Nanobody mutations against an archaeal HEPN domain-containing protein

Target sequence: MRDVSEYLVFVERARRAEKAFKILWKNGLYEDALSRGYYAIIHLCFAILIKNDLTIPKTHAGLIAKLWQCRKDLKLDEKTIKSISRIQSLRESSDYGVVPTITEDDLKVVEEVIRNLKEVLGC

Starting nanobody sequence: EVQLVESGGGLVQAGESLRLSCAASGSTSSILAMGWYRQPPGKQREGVAAITTSDLAGYAESVKGRFAISKANAKNTVYLQMNSLRPEDTAVYYCKVITNYGHYWGQGTQVTVSS

A model of the two together, with the target as the first chain:
Amino acid sequence: MRDVSEYLVFVERARRAEKAFKILWKNGLYEDALSRGYYAIIHLCFAILIKNDLTIPKTHAGLIAKLWQCRKDLKLDEKTIKSISRIQSLRESSDYGVVPTITEDDLKVVEEVIRNLKEVLGC
Amino acid sequence: EVQLVESGGGLVQAGESLRLSCAASGSTSSILAMGWYRQPPGKQREGVAAITTSDLAGYAESVKGRFAISKANAKNTVYLQMNSLRPEDTAVYYCKVITNYGHYWGQGTQVTVSS
């Protein structure tokens, strides 16, 4: 299905989340910034899959597996996929009672992934 | 809740132009995208064009180069400029609005293109 509106909604949600990510980062709210940055990354990944006529996995683990499986067709480098996995792990660790210290370097990785995914989409 | 008011349909000759309008009201702050679908006689509804709040626009292949979507942000209004109309563009055209809470459809406006 070539539903232009579905693709565009994923891109729009990612743009809104990226804006929130930058605001939260600037204001020192690193855990919240990581969460919004991850949301932006996930929606950019969904947009990439739709653009390539691929189905969207129902889980974030399924998404990572799909990105690895289709890496070359999606024109994604391995470093980007590894970084997405690391960001996902950081977010999930806080959910299980471990309070990770989210660093400036962690947020720089988020920013780099967002930039790379936007280049793949051409936006 | 979002309410949609469509206008601009009609009967035209092949090669002519029409401009459709759709104004959204109500809970419009949650809008992510606005666009147009159409249902030709005896066929399923199909997407025509959509535009996001950040001005990203997309088109069905069958209308690229002939149709242009635009919006007026201050009025929550989307427009579809339909140029070089063909008999196969004959359909009921529906405005669609996508929000964080759901999808909303207008009542539809008839566009008839005679040869």

The site lay mainly along the target's N-terminal helix, from V4 to R16, and extended to D3, K51 and C123. Numbering is sequential along each chain rather than by an antibody scheme. All structures and changes in binding described here were computed, and none was measured. Each candidate was made from, and compared with, the best design up to that point, called the baseline. Mutations are always in the nanobody.

The first candidate was L56→V, in CDR2, where leucine rested against the target's L8 and V11. It was predicted to be harmful, and no reliable binding mode emerged. The shorter valine may have covered this hydrophobic patch less well in the starting design.

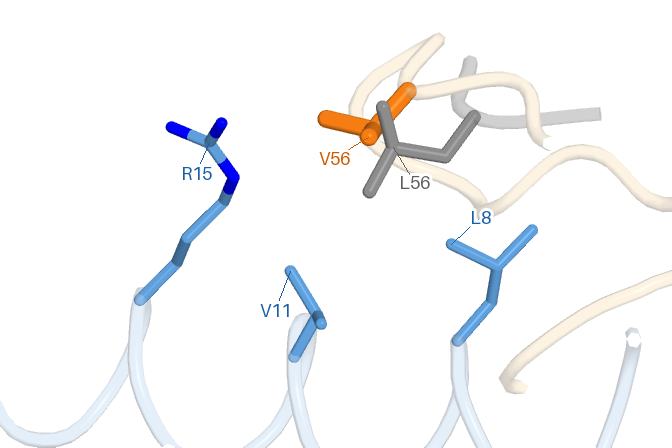
L56→V beside the target's L8, V11 and R15, with the old side chain in gray, the new one in orange and target residues in blue. These views use one predicted model apiece and draw its polar contacts as dashes; the description keeps to bonds found in a majority of the models.

L56→Y put an aromatic ring in place of the same leucine over target L8 and V11. Predicted affinity fell, and the nanobody's placement was again uncertain. Tyrosine may have been too bulky for the patch.

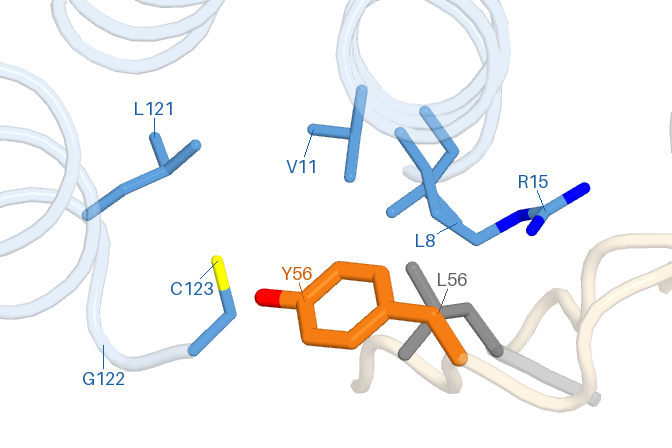
L56→Y with target L8, V11, R15 and L121 to C123.

L32→Q/A50→R/S54→I/L56→I changed residues that lay against target R13 and R16 (L32), lay against S5 (A50), hydrogen-bonded to E12 (S54) and covered L8 and V11 (L56). The set was computed to be unfavorable and gave no trustworthy complex. Losing the serine hydroxyl or crowding S5 with arginine could have contributed, but neither was isolated.

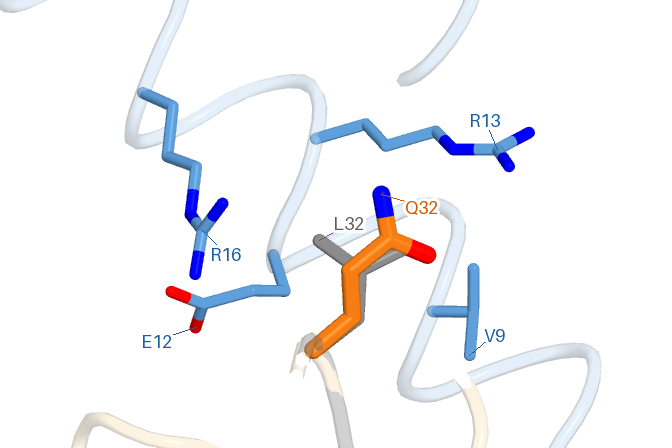
L32→Q, overlaid on the baseline's pose, with target V9, E12, R13 and R16.

In T53→S/S54→H/G58→M/K96→S, the old T53 hydrogen-bonded to target E12 and R16, and S54 to E12. G58 only grazed target V4 and L8, and K96 grazed S5. The predicted effect was negative, with no dependable pose. Disturbed bonding around E12 was one possible cause.

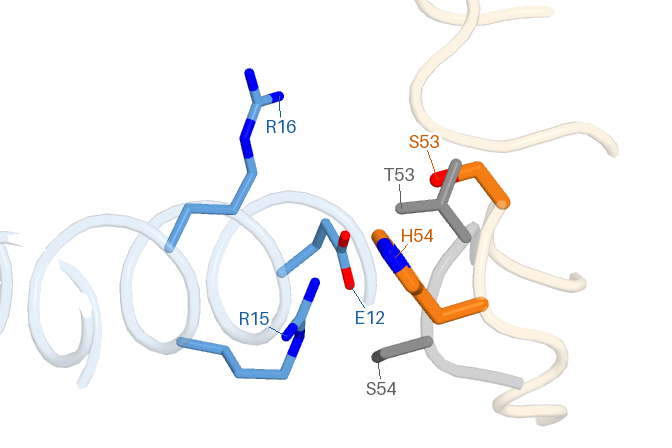
S54→H and T53→S with target E12, R15 and R16.

Y59→L replaced a CDR2 tyrosine that just brushed target V4. Predicted affinity was essentially unchanged, and the starting design remained the baseline. Leucine made the same marginal contact, suggesting that the ring contributed little.

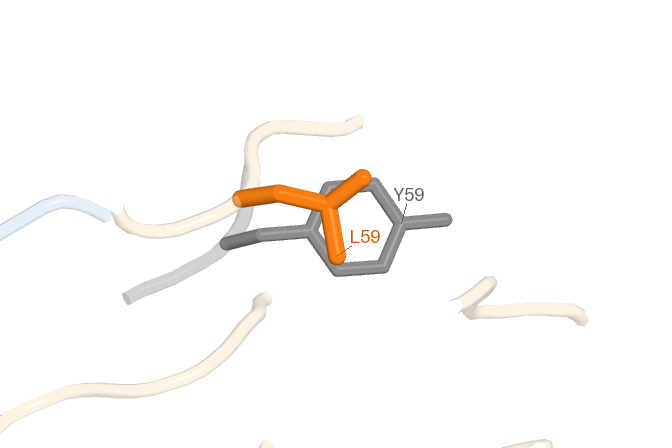
Y59→L, with no target residue near enough to draw.

A33→V enlarged a CDR1 alanine that scarcely reached target V9. It was predicted to boost binding and entered the baseline. Valine packed against target L8 and V9, although the nanobody's T52 lost its hydrogen bond to E12. The added methyl groups probably filled a gap over the hydrophobic face of the helix.

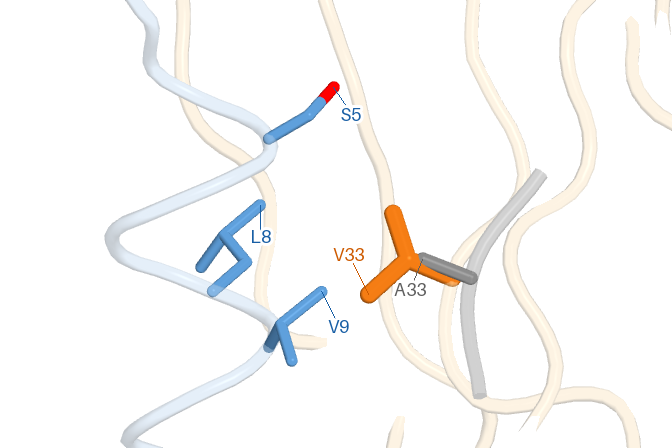
A33→V with target S5, L8 and V9.

G58→D gave a side chain to the CDR2 glycine that skimmed target V4 and L8. Predicted affinity rose, and the mutation was carried forward. Aspartate formed a salt bridge with target R2, and both hydrogen-bonded to and packed against Y7. The nanobody's A50 also gained contact with V4, and L56 with C123. The carboxylate apparently found polar partners that glycine could not reach.

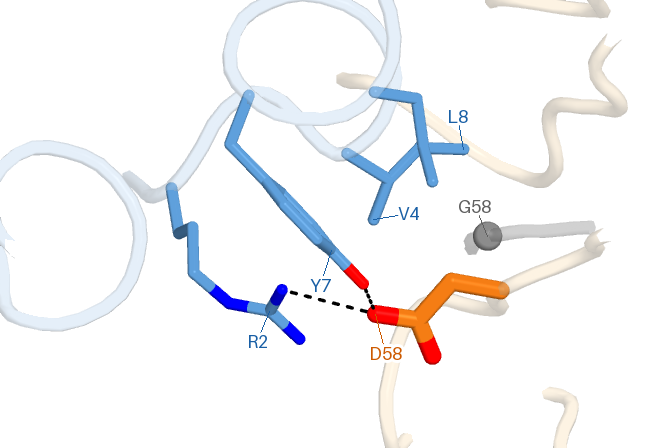
G58→D with target R2, V4, Y7 and L8.

I31→V shortened a CDR1 residue whose backbone hydrogen-bonded to target R16. It was predicted to be harmless but brought no gain, so it was not adopted. The bond persisted, as expected for one made by the main chain.

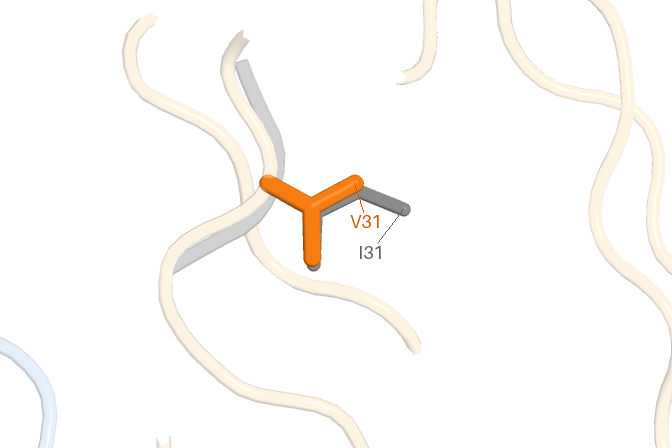
I31→V, with no target residue close enough to show.

V33→A/A57→I/D58→G/N100→D altered V33, by then against target S5, L8 and V9, and D58, which engaged R2 and Y7. A57 had no consistent contact, and N100 in CDR3 grazed target R13. The combination was computed to be strongly unfavorable, and the complex could not be modelled with confidence. Undoing both earlier gains was the likely cause, though the other mutations may have added to it.

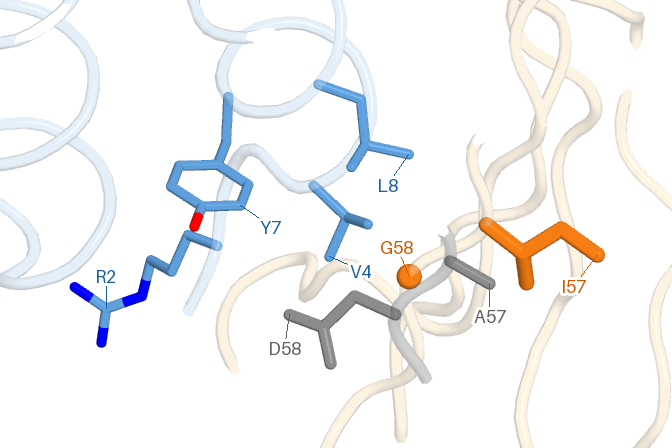
D58→G and A57→I with target R2, V4, Y7 and L8.

D58→L exchanged the aspartate bonded to target R2 and Y7 for a hydrophobic residue of similar size. Predicted affinity fell sharply. Leucine packed against target V4, Y7 and L8 but could form neither polar bond. The nanobody's Y37 also lost its packing on D3, and A50 on V4 and S5. Hydrophobic contact seemed a poor substitute for the carboxylate.

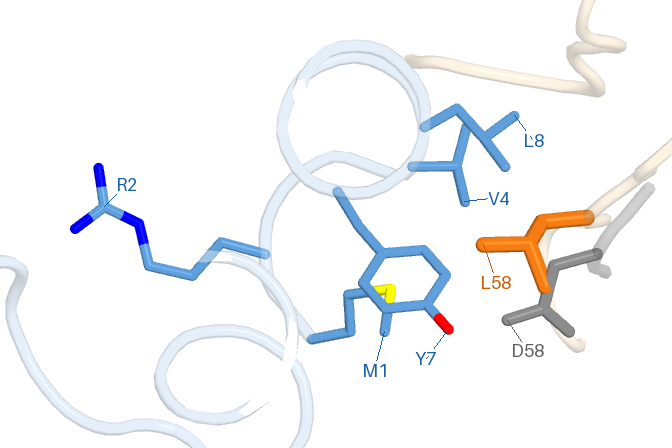
D58→L with target M1, R2, V4, Y7 and L8.

S54→K replaced a CDR2 serine that hydrogen-bonded to target E12 and R15 and lay against R15. It was predicted to diminish binding greatly. Lysine still touched R15 but lost the hydrogen bonds and set one positive charge beside another. Elsewhere, the nanobody's T53 lost its bond to R16, D58 its bond to Y7, and L56 its contact with C123. Repulsion and extra length probably shifted the whole loop.

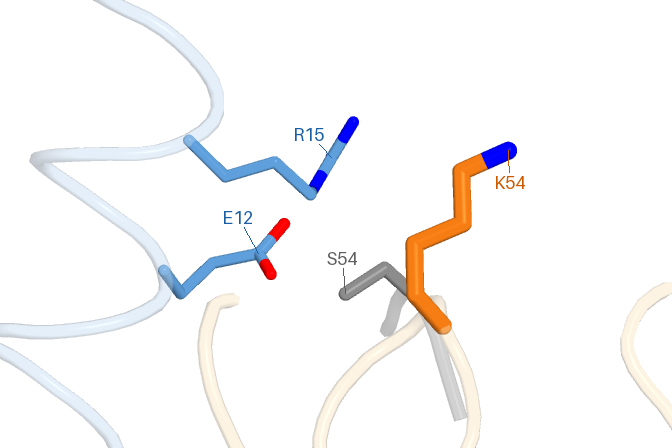
S54→K with target E12 and R15.

I31→V/D55→G/L56→V/Y59→K involved the backbone bond from I31 to target R16 and the packing of L56 on L8, V11 and C123. D55 had no regular partner, and Y59 brushed target R2 and V4. The predicted effect was positive, and all four mutations joined the baseline. V31 and V56 kept their predecessors' contacts, G55 made no steady contact, and K59 grazed V4. The nanobody's S54 regained a backbone hydrogen bond to E12, while D58 lost its salt bridge to R2.

These contacts did not clearly explain the gain. Glycine may have let CDR2 settle more easily, but no single mutation could be credited. L56→V had been predicted to be harmful alone in the starting design, so its effect apparently depended on its surroundings.

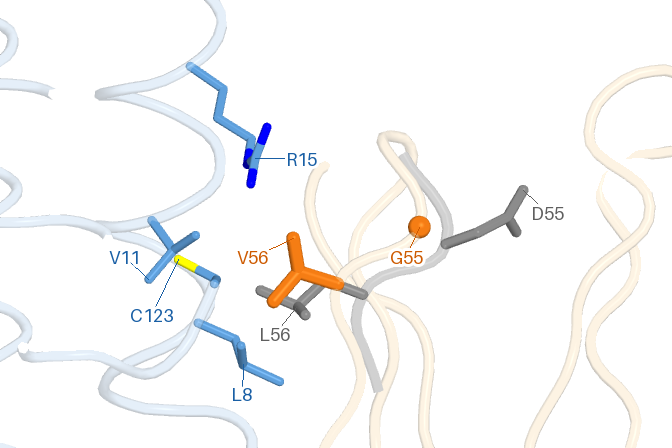
L56→V and D55→G with target L8, V11, R15 and C123.

D58→Y replaced an aspartate that now packed against target V4 and Y7 and hydrogen-bonded to Y7. It was predicted to be very harmful. Tyrosine kept only the V4 contact, and the nanobody's A50 came away from S5. A small polar group seemed to fit beside Y7 better than a ring, even without the salt bridge.

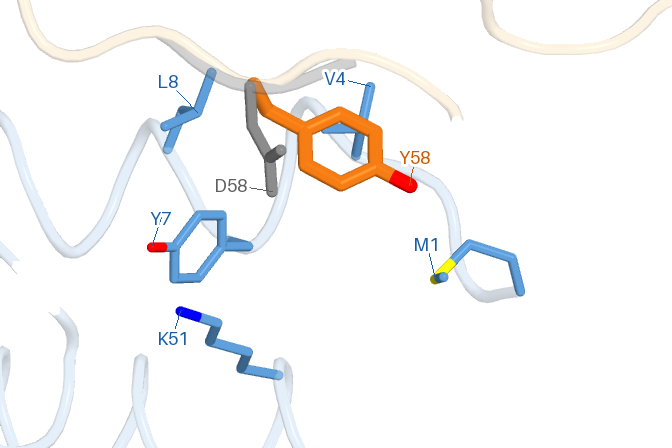
D58→Y with target M1, V4, Y7, L8 and K51.

V33→A trimmed the valine lying against target S5, L8 and V9. Predicted affinity dropped. Alanine made only a glancing contact with V9, supporting the inference that valine filled useful space.

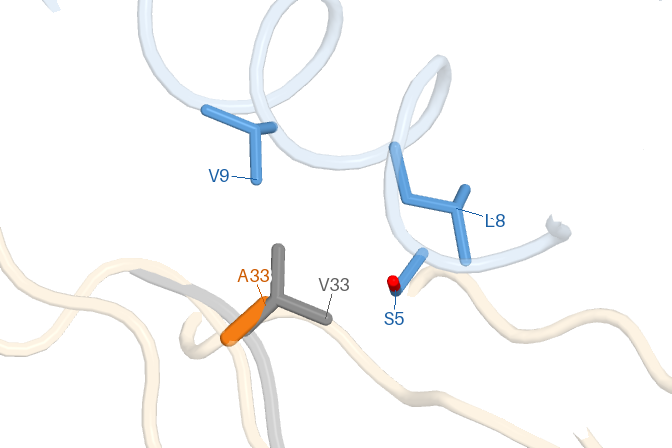
V33→A with target S5, L8 and V9.

L32→F/T53→F/S54→T/I98→L spanned all three CDRs. L32 lay against target E12 and R13, T53 hydrogen-bonded to E12 and R16, S54 bonded to E12 and touched R15, and I98 rested on V9. The set was computed to be highly unfavorable. F32 extended its packing to target R16 and L98 to S5, and T54 hydrogen-bonded to E12 and R15. F53, however, lost its hydrogen bonds and hardly met either partner. That missing hydroxyl was the likeliest cause, though it was not tested alone.

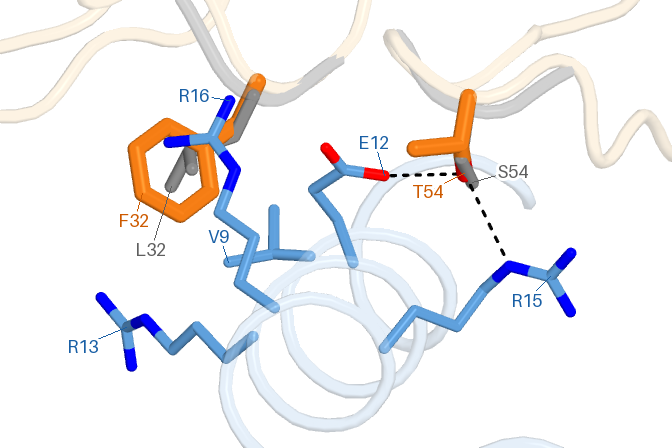
L32→F and S54→T with target V9, E12, R13, R15 and R16.

T53→D/S54→V/D58→I/N100→T changed the hydroxyl residues bonded to target E12 and R16, the aspartate bonded to Y7, and an asparagine at the fringe of R13. The predicted effect was strongly negative, and no credible pose was found. An acid near E12 and the loss of polar groups at positions 54 and 58 could each have contributed.

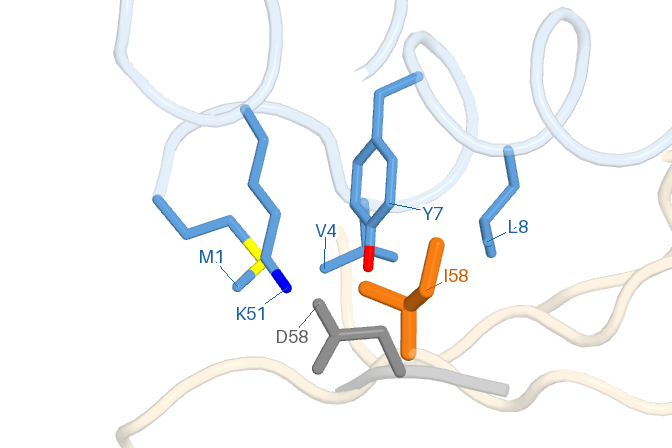
D58→I, overlaid on the baseline's pose, with target M1, V4, Y7, L8 and K51.

K59→E reversed the charge of a residue that only brushed target V4. It was computed to be neutral, and the baseline kept its lysine. Glutamate made the same faint contact, so charge seemed to matter little at this edge.

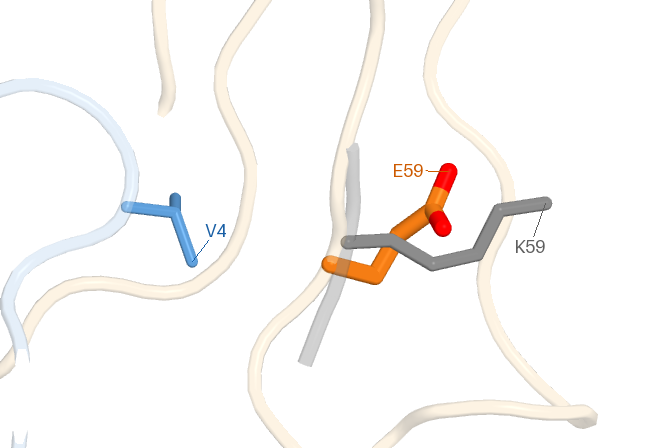
K59→E with target V4.

The best design overall carried I31→V/A33→V/D55→G/L56→V/G58→D/Y59→K. It was predicted to bind far better than the starting nanobody, and its interface was modelled with moderate confidence.

Final nanobody sequence: EVQLVESGGGLVQAGESLRLSCAASGSTSSVLVMGWYRQPPGKQREGVAAITTSGVADKAESVKGRFAISKANAKNTVYLQMNSLRPEDTAVYYCKVITNYGHYWGQGTQVTVSS

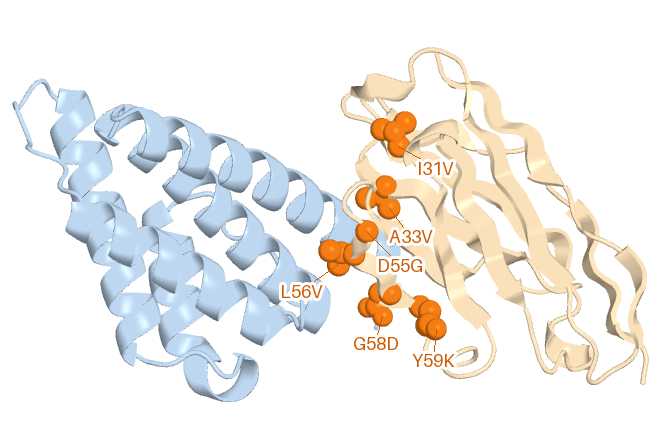
The final complex, with the target in pale blue, the nanobody in pale orange and side chains that differ from the start as orange spheres.

The predictions favored a binder that covered the hydrophobic face of the target helix and met its polar flanks with small hydrogen-bonding side chains. Valine suited position 33, over target S5, L8 and V9. Aliphatic residues at 56 and 98 covered L8, V11 and V9, with leucine or valine at 56 depending on context. Aspartate was preferred at 58, beside target Y7. The hydroxyl residues T53 and S54 engaged target E12 and its neighboring arginines, though the evidence for T53 came only from combined mutations. The nanobody's L32, Y37, A50 and T52 supplied further contacts, while positions 31 and 59 tolerated the substitutions tried. The predictions argued against alanine at 33, a positive charge at 54 beside target R15, tyrosine at 56, and glycine, leucine or tyrosine at 58.